Researcher: The target is a DUF4286 domain-containing protein from Bacteroidales: MLIFNITYLVSDKVRAPWLTWVREQHIPFMLNSNYFTQPQLARVITSAEQEGTSFSVQFRVEDMRTLKLWNQEFSAEFKEECSRQFGSEVVFFTTVLDLIDHN

The starting binder is a nanobody, numbered sequentially rather than by an antibody scheme: QVQLQESGGGLVQAGGSLRLSCAASGSSVVFNLWDWDRQAPGKQRELVATISSDGYTRYADSVKGRFTISRDNAKNTVYLQMNSLKPEDTAVYYCNAFRITASGGIDDYWGQGTQVTVSS

Structure prediction before any mutation:
Amino acid sequence: MLIFNITYLVSDKVRAPWLTWVREQHIPFMLNSNYFTQPQLARVITSAEQEGTSFSVQFRVEDMRTLKLWNQEFSAEFKEECSRQFGSEVVFFTTVLDLIDHN
Amino acid sequence: QVQLQESGGGLVQAGGSLRLSCAASGSSVVFNLWDWDRQAPGKQRELVATISSDGYTRYADSVKGRFTISRDNAKNTVYLQMNSLKPEDTAVYYCNAFRITASGGIDDYWGQGTQVTVSS
């Protein structure tokens, strides 16, 4: 079991509409692929000063091959959906985690 | 810039063996996942074998016990040892290399394929 994590850095200017977008468009888009389950949205707490706010959007995915199949089918839309709405006011990177402890 | 090149395909008699190789050129990166897929005429592409960067392997039921996937990180190469070949193993075999980049991007590369033909 893996976690597909997306870390968004969201400017203060677009934070409210981004939170609406992530809940109403982004998470449904990811779940409707049928490759991902168990969405989680969290704000990143940091002691360092930075412009904007970081958020983590996480999904469970069965294994690396499942993630590869999703990428082959949906990566073009995934890469564009955020920039279409927010341009450079939101940037992101992805991290794949191996779930070691399972509750 | 990264290119995958398969080799080692060909014509072989049933019961024989072949070893496929797939080498990545244009980068020294470590891939998270290597796959061998195959596609027979008129059929959908199917997974044959997979190997992760930590050495975990998985096989299709149809090849389990006959095929072995392995990797050589120093050569950036993946291998498929195919033993006890059957006519139903006849297909074009494709290698695939997949990674999460340091910047969080996803890279997914395919080779051009190599023909394996098993005569009865």

Where is the site?

Modeller: It covers the target's helical residues Met64, Arg65, Leu67, Lys68, Trp70, Asn71 and Gln72, strand residues Phe4, Thr94 and Val96, and loop residue Asp63. All structures and binding effects here are computed, not measured. Each mutant changes the reference, the best nanobody so far. Initially that is the starting design, which has no reliable placement on the target.

Researcher: What does Phe98Trp do in CDR3, where the original contacts are unknown?

Modeller: Predicted binding is weaker. The larger ring leaves the placement uncertain, so no contact explains the loss.

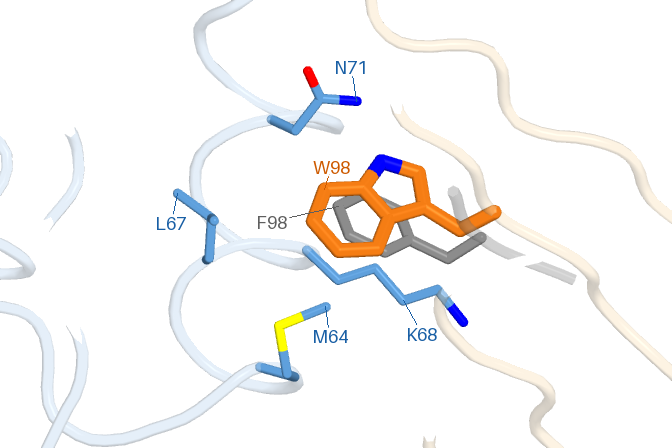
Phe98Trp near target Met64, Leu67, Lys68 and Asn71, with the old side chain gray, the new one orange and target residues blue. Dashes in these pictures mark polar contacts in a single prediction; the discussion ignores those that don't recur across predictions.

Researcher: Asp108, also in CDR3, has no established partner either. What about Asp108Tyr?

Modeller: It is predicted to impair binding. An aromatic ring replaces a small acid, and the nanobody still has no dependable position.

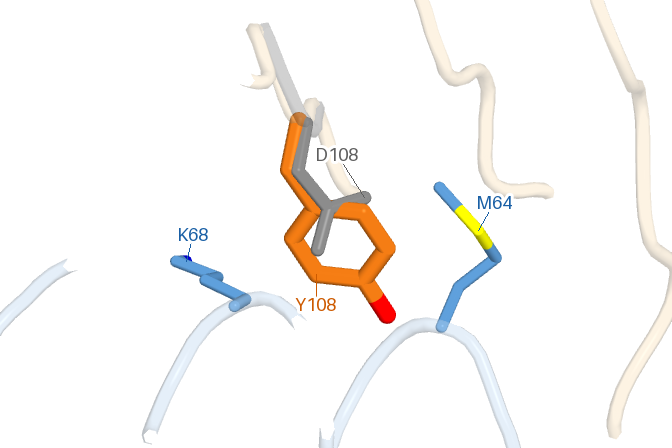
Asp108Tyr near target Met64 and Lys68, with the old binder laid onto the new pose.

Researcher: And a branched hydrocarbon there, Asp108Ile?

Modeller: Again predicted binding is weaker, and the docking unresolved. Both replacements remove a charge and add hydrophobic bulk, and either change might be the cost.

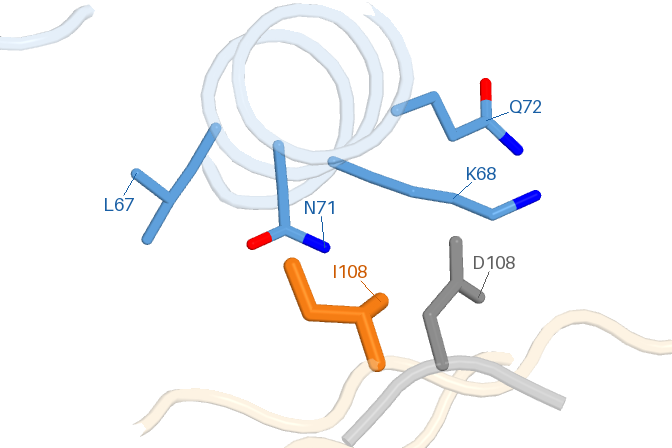
Asp108Ile beside target Leu67, Lys68, Asn71 and Gln72.

Researcher: How does Ile100Met fare, at another CDR3 position with undefined contacts?

Modeller: The prediction is for weaker binding. Methionine is longer and more flexible, but without a trustworthy complex the cause is unclear.

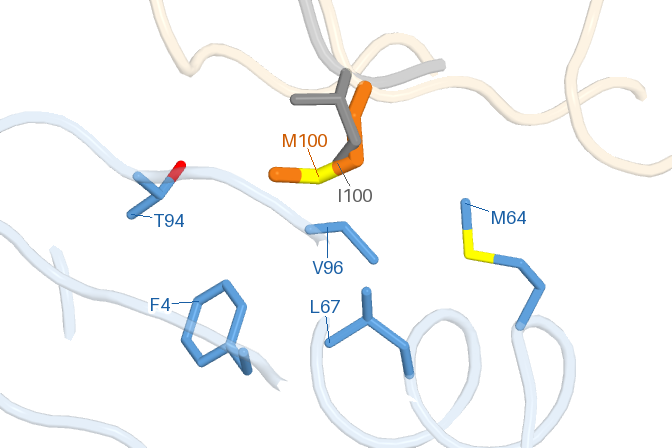
Ile100Met with target Phe4, Met64, Leu67, Thr94 and Val96.

Researcher: In CDR1, Asn32 has no known partner yet. What happens with Asn32Ile?

Modeller: This is predicted to impair binding. Trading the polar amide for a hydrophobic group yields no credible placement, and the starting design remains the reference.

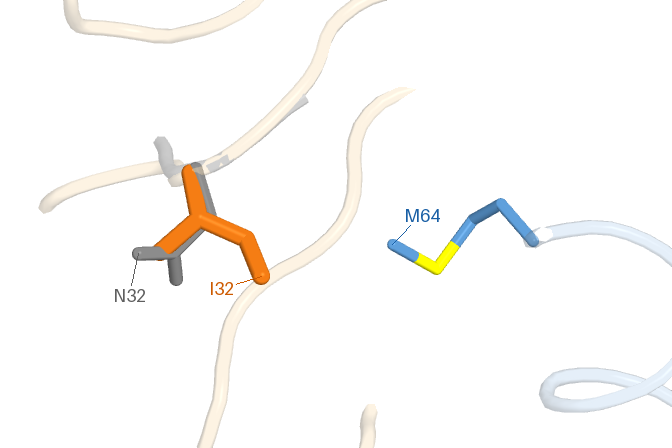
Asn32Ile near target Met64, with the old binder superimposed on the new pose.

Researcher: Tyr56Ser removes a CDR2 ring whose contacts are likewise unknown. What follows?

Modeller: Predicted binding is stronger, and this becomes the reference. The nanobody now takes a definable position, although Ser56 makes no consistent contact with the target. The tyrosine may have hindered the approach or favored another loop shape.

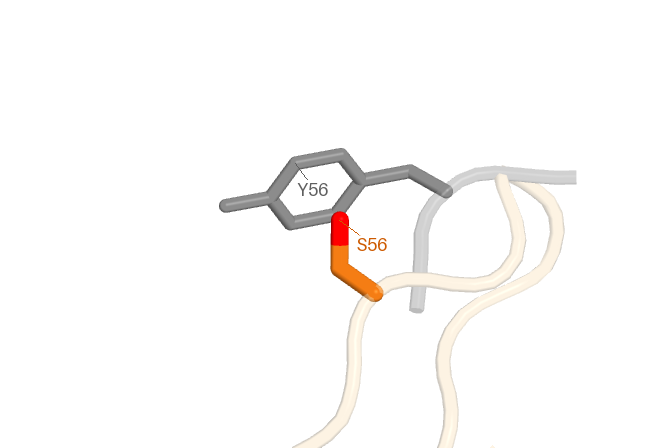
Tyr56Ser, with no target residue close enough to draw.

Researcher: In this reference, Ile100 rests against the target's Met64 and Val96. What about Ile100Val?

Modeller: Predicted binding is about the same, so Ile100 stays. Valine reaches both partners, suggesting that a shorter branched side chain suffices for this hydrophobic patch. Elsewhere, the target's Arg65 exchanges contact with the nanobody's Leu47 for packing and a hydrogen bond with Thr50.

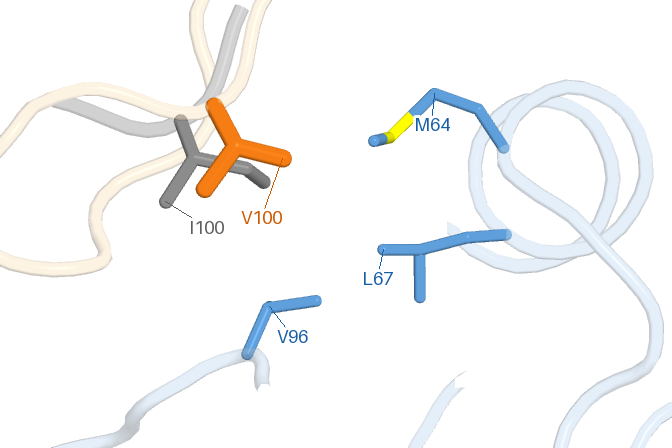
Ile100Val beside target Met64, Leu67 and Val96.

Researcher: Arg58 in CDR2 forms a salt bridge with the target's Asp63. How does Arg58His compare?

Modeller: It makes little difference to predicted binding and is not kept. The shorter, mostly neutral histidine has no lasting target contact, so the salt bridge seems to contribute little overall.

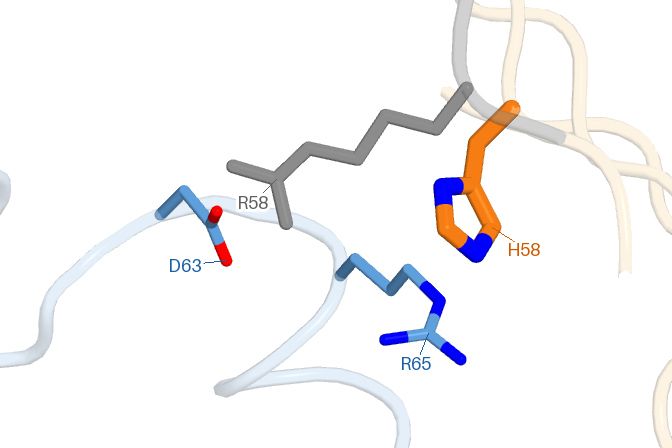
Arg58His with target Asp63 and Arg65.

Researcher: Gly105 in CDR3 only grazes the target's Thr94. What does Gly105Glu do?

Modeller: Predicted binding is essentially unchanged, and glycine stays. Glutamate also just grazes Thr94, so there seems to be room for a side chain but little for it to grip. The nanobody's Asp108 gains contact with target Lys68, while its Asn32 loses target Met64.

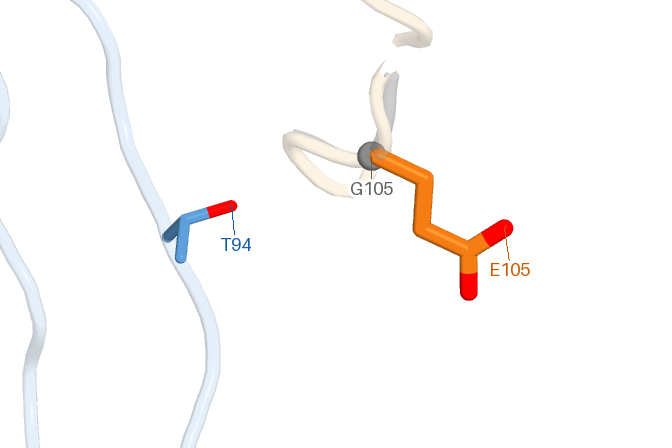
Gly105Glu next to target Thr94.

Researcher: Val29 in CDR1 has no persistent contact with the target. And Val29Glu?

Modeller: It is predicted to improve binding, and joins Tyr56Ser in the reference. Glu29 makes no persistent contact either, while target Arg65 moves from the nanobody's Leu47 to a hydrogen bond and packing with Thr50. That switch also accompanies the neutral Ile100Val, so it is a poor explanation. Long-range attraction to the site's positive charges is possible, but the contacts don't settle it.

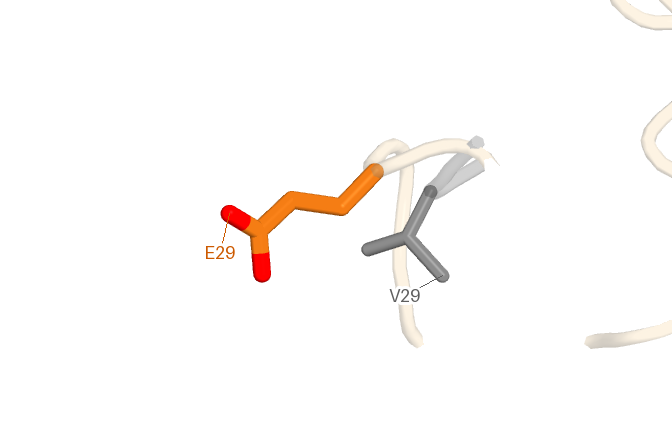
Val29Glu, with no target residue within drawing range.

Researcher: Arg58 now sits close to a like charge, the target's Arg65. What comes of Arg58Lys?

Modeller: Predicted binding holds about level, and Arg58 is retained. Lysine only brushes target Asp63, and Arg65 returns from the nanobody's Thr50 to Leu47. With arginine, histidine and lysine all comparable, attraction to Asp63 and repulsion from Arg65 may roughly cancel.

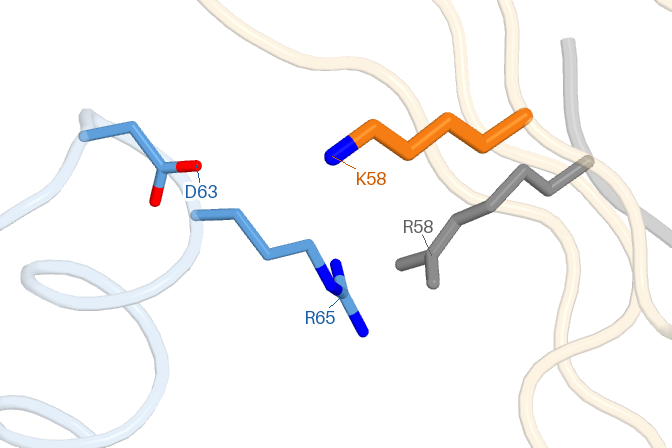
Arg58Lys near target Asp63 and Arg65.

Researcher: Asp108 hydrogen-bonds to the target's Gln72 in this reference. What about Asp108Thr?

Modeller: Predicted binding is weaker. Threonine loses that bond and makes only glancing contact with target Asn71 and Gln72, while Arg65 again trades the nanobody's Thr50 for Leu47. Tyrosine and isoleucine also fall short in the starting design, so the carboxylate probably matters, as a hydrogen-bond acceptor and perhaps as a negative charge near target Lys68.

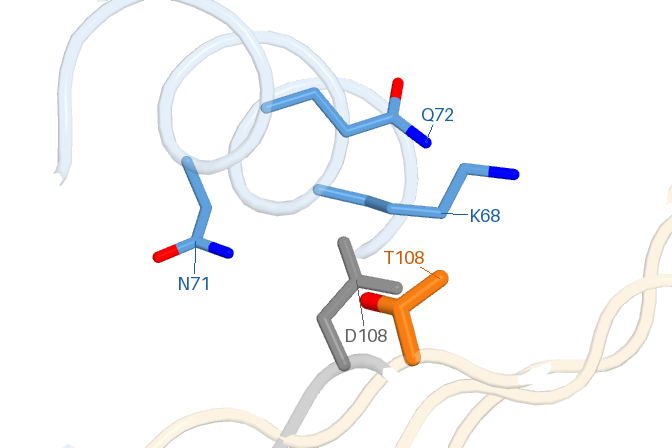
Asp108Thr alongside target Lys68, Asn71 and Gln72.

Researcher: Ile106 in CDR3 lies against the target's Leu67 and Asn71. How does Ile106Met fare?

Modeller: Predicted binding is much stronger, making this the reference, with Tyr56Ser + Val29Glu carried along. Methionine keeps both partners and extends to the target's Phe4 and Trp70. Its long, unbranched side chain probably reaches into a hydrophobic recess between helix and strand, and its sulfur suits aromatic neighbors. The nanobody's Phe98 also gains contact with target Asn71, and Arg65 shifts from Thr50 to Leu47.

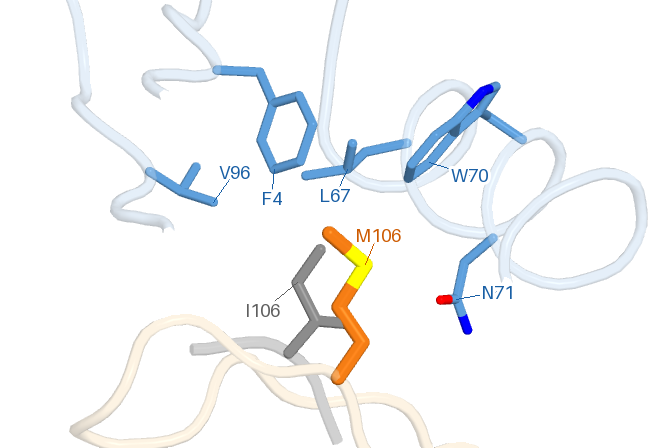
Ile106Met among target Phe4, Leu67, Trp70, Asn71 and Val96.

Researcher: Phe98 now nestles against the target's Met64, Lys68 and Asn71. What does Phe98Tyr do?

Modeller: It is predicted to impair binding severely. Tyrosine keeps Met64 and Lys68 but loses Asn71. The added hydroxyl may crowd a snug space or be buried without a partner, and a tight fit would also agree with the earlier result for tryptophan.

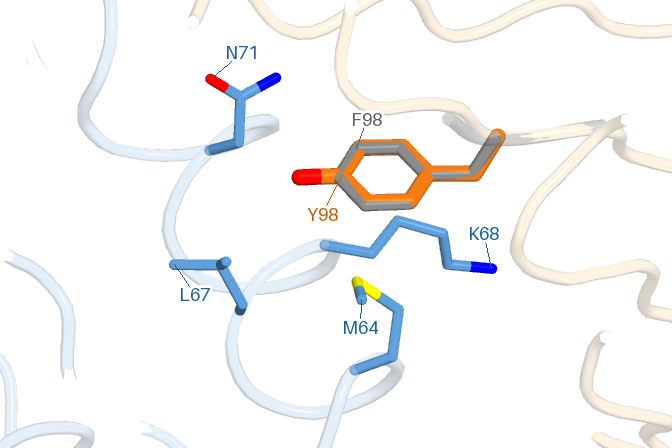
Phe98Tyr with target Met64, Leu67, Lys68 and Asn71.

Researcher: Ser103 in CDR3 makes faint contact with the target's Thr94. And Ser103His?

Modeller: There is no appreciable change in predicted binding, so serine stays. Histidine's contact with Thr94 is equally marginal, suggesting that this side chain lies largely outside the interface.

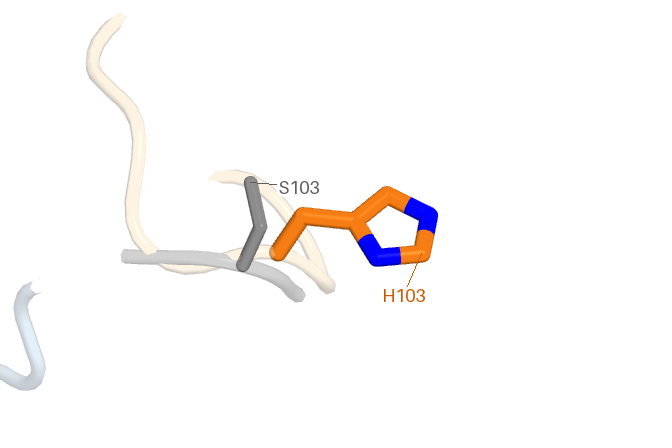
Ser103His, with no target residue near enough to be shown.

Researcher: Back at Phe98, against target Met64, Lys68 and Asn71, what happens with Phe98Glu?

Modeller: Predicted binding is far weaker, and the nanobody can no longer be placed reliably. An acid might seem a match for Lys68, but the ring probably covers the hydrocarbon stem of that lysine along with Met64. Glutamate would give up that nonpolar surface and be costly to bury.

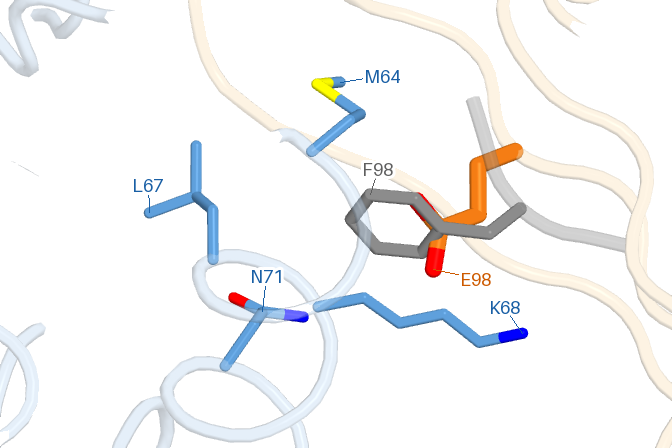
Phe98Glu beside target Met64, Leu67, Lys68 and Asn71.

Researcher: Met106 touches the target's Phe4, Leu67, Trp70 and Asn71. What about Met106Thr?

Modeller: This is predicted to impair binding greatly. Threonine touches Asn71 and hydrogen-bonds to it, but loses Phe4, Leu67 and Trp70. The new bond apparently cannot repay the lost hydrophobic contact. Together with isoleucine's shorter reach, this suggests that both length and nonpolar character count here.

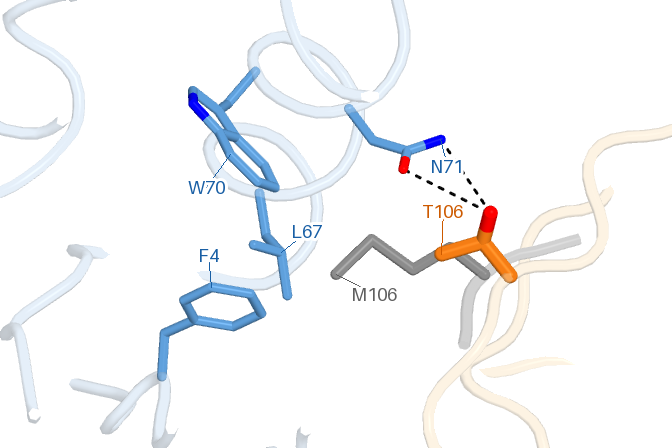
Met106Thr with target Phe4, Leu67, Trp70 and Asn71.

Researcher: Which design comes out best overall?

Modeller: Tyr56Ser + Val29Glu + Ile106Met, whose predicted binding is far stronger than the starting design's, with moderate confidence in the interface. Its sequence is: QVQLQESGGGLVQAGGSLRLSCAASGSSEVFNLWDWDRQAPGKQRELVATISSDGSTRYADSVKGRFTISRDNAKNTVYLQMNSLKPEDTAVYYCNAFRITASGGMDDYWGQGTQVTVSS

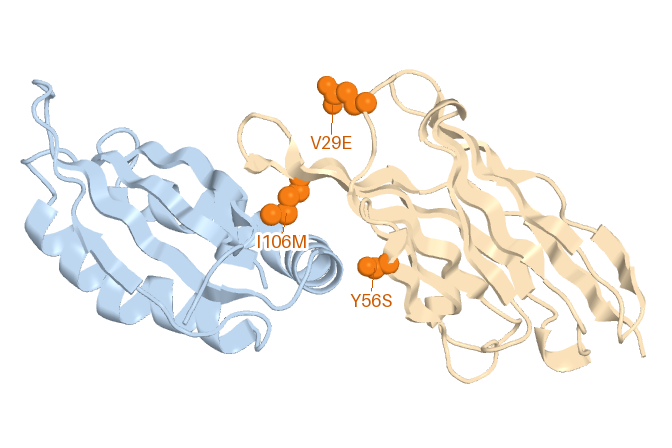
The whole final complex, with the target pale blue, the binder pale orange and the side chains that differ from the start as orange spheres.

Researcher: What does this target want from a binder?

Modeller: The predictions favor a hydrophobic core supplied by CDR3. That means a long, flexible methionine at 106 reaching target Phe4, Leu67 and Trp70, and a phenylalanine at 98 against Met64, Lys68 and Asn71. At 100, branched isoleucine or valine suits target Met64 and Val96.

Around that core, they favor aspartate at 108, bonded to target Gln72. Away from direct contact, serine is preferred to tyrosine at 56 and glutamate to valine at 29, for uncertain reasons. Positions 58, 103 and 105 tolerate the substitutions tried.

Other modelled contacts are untested by mutation. The nanobody's Asp35 forms salt bridges with target Arg65 and Lys68, its Asn96 hydrogen-bonds to Lys68, and its Gly104 backbone bonds to Thr94. Its Leu33 lies against target Met64, Arg65 and Lys68, and framework Leu47 against Arg65.

The predictions argue against enlarging or charging Phe98, putting a short polar residue at 106, or removing the acid at 108. Less certainly, since the evidence comes from the poorly placed starting design, they also disfavor methionine at 100 and isoleucine in place of Asn32, which meets target Met64 in the final model.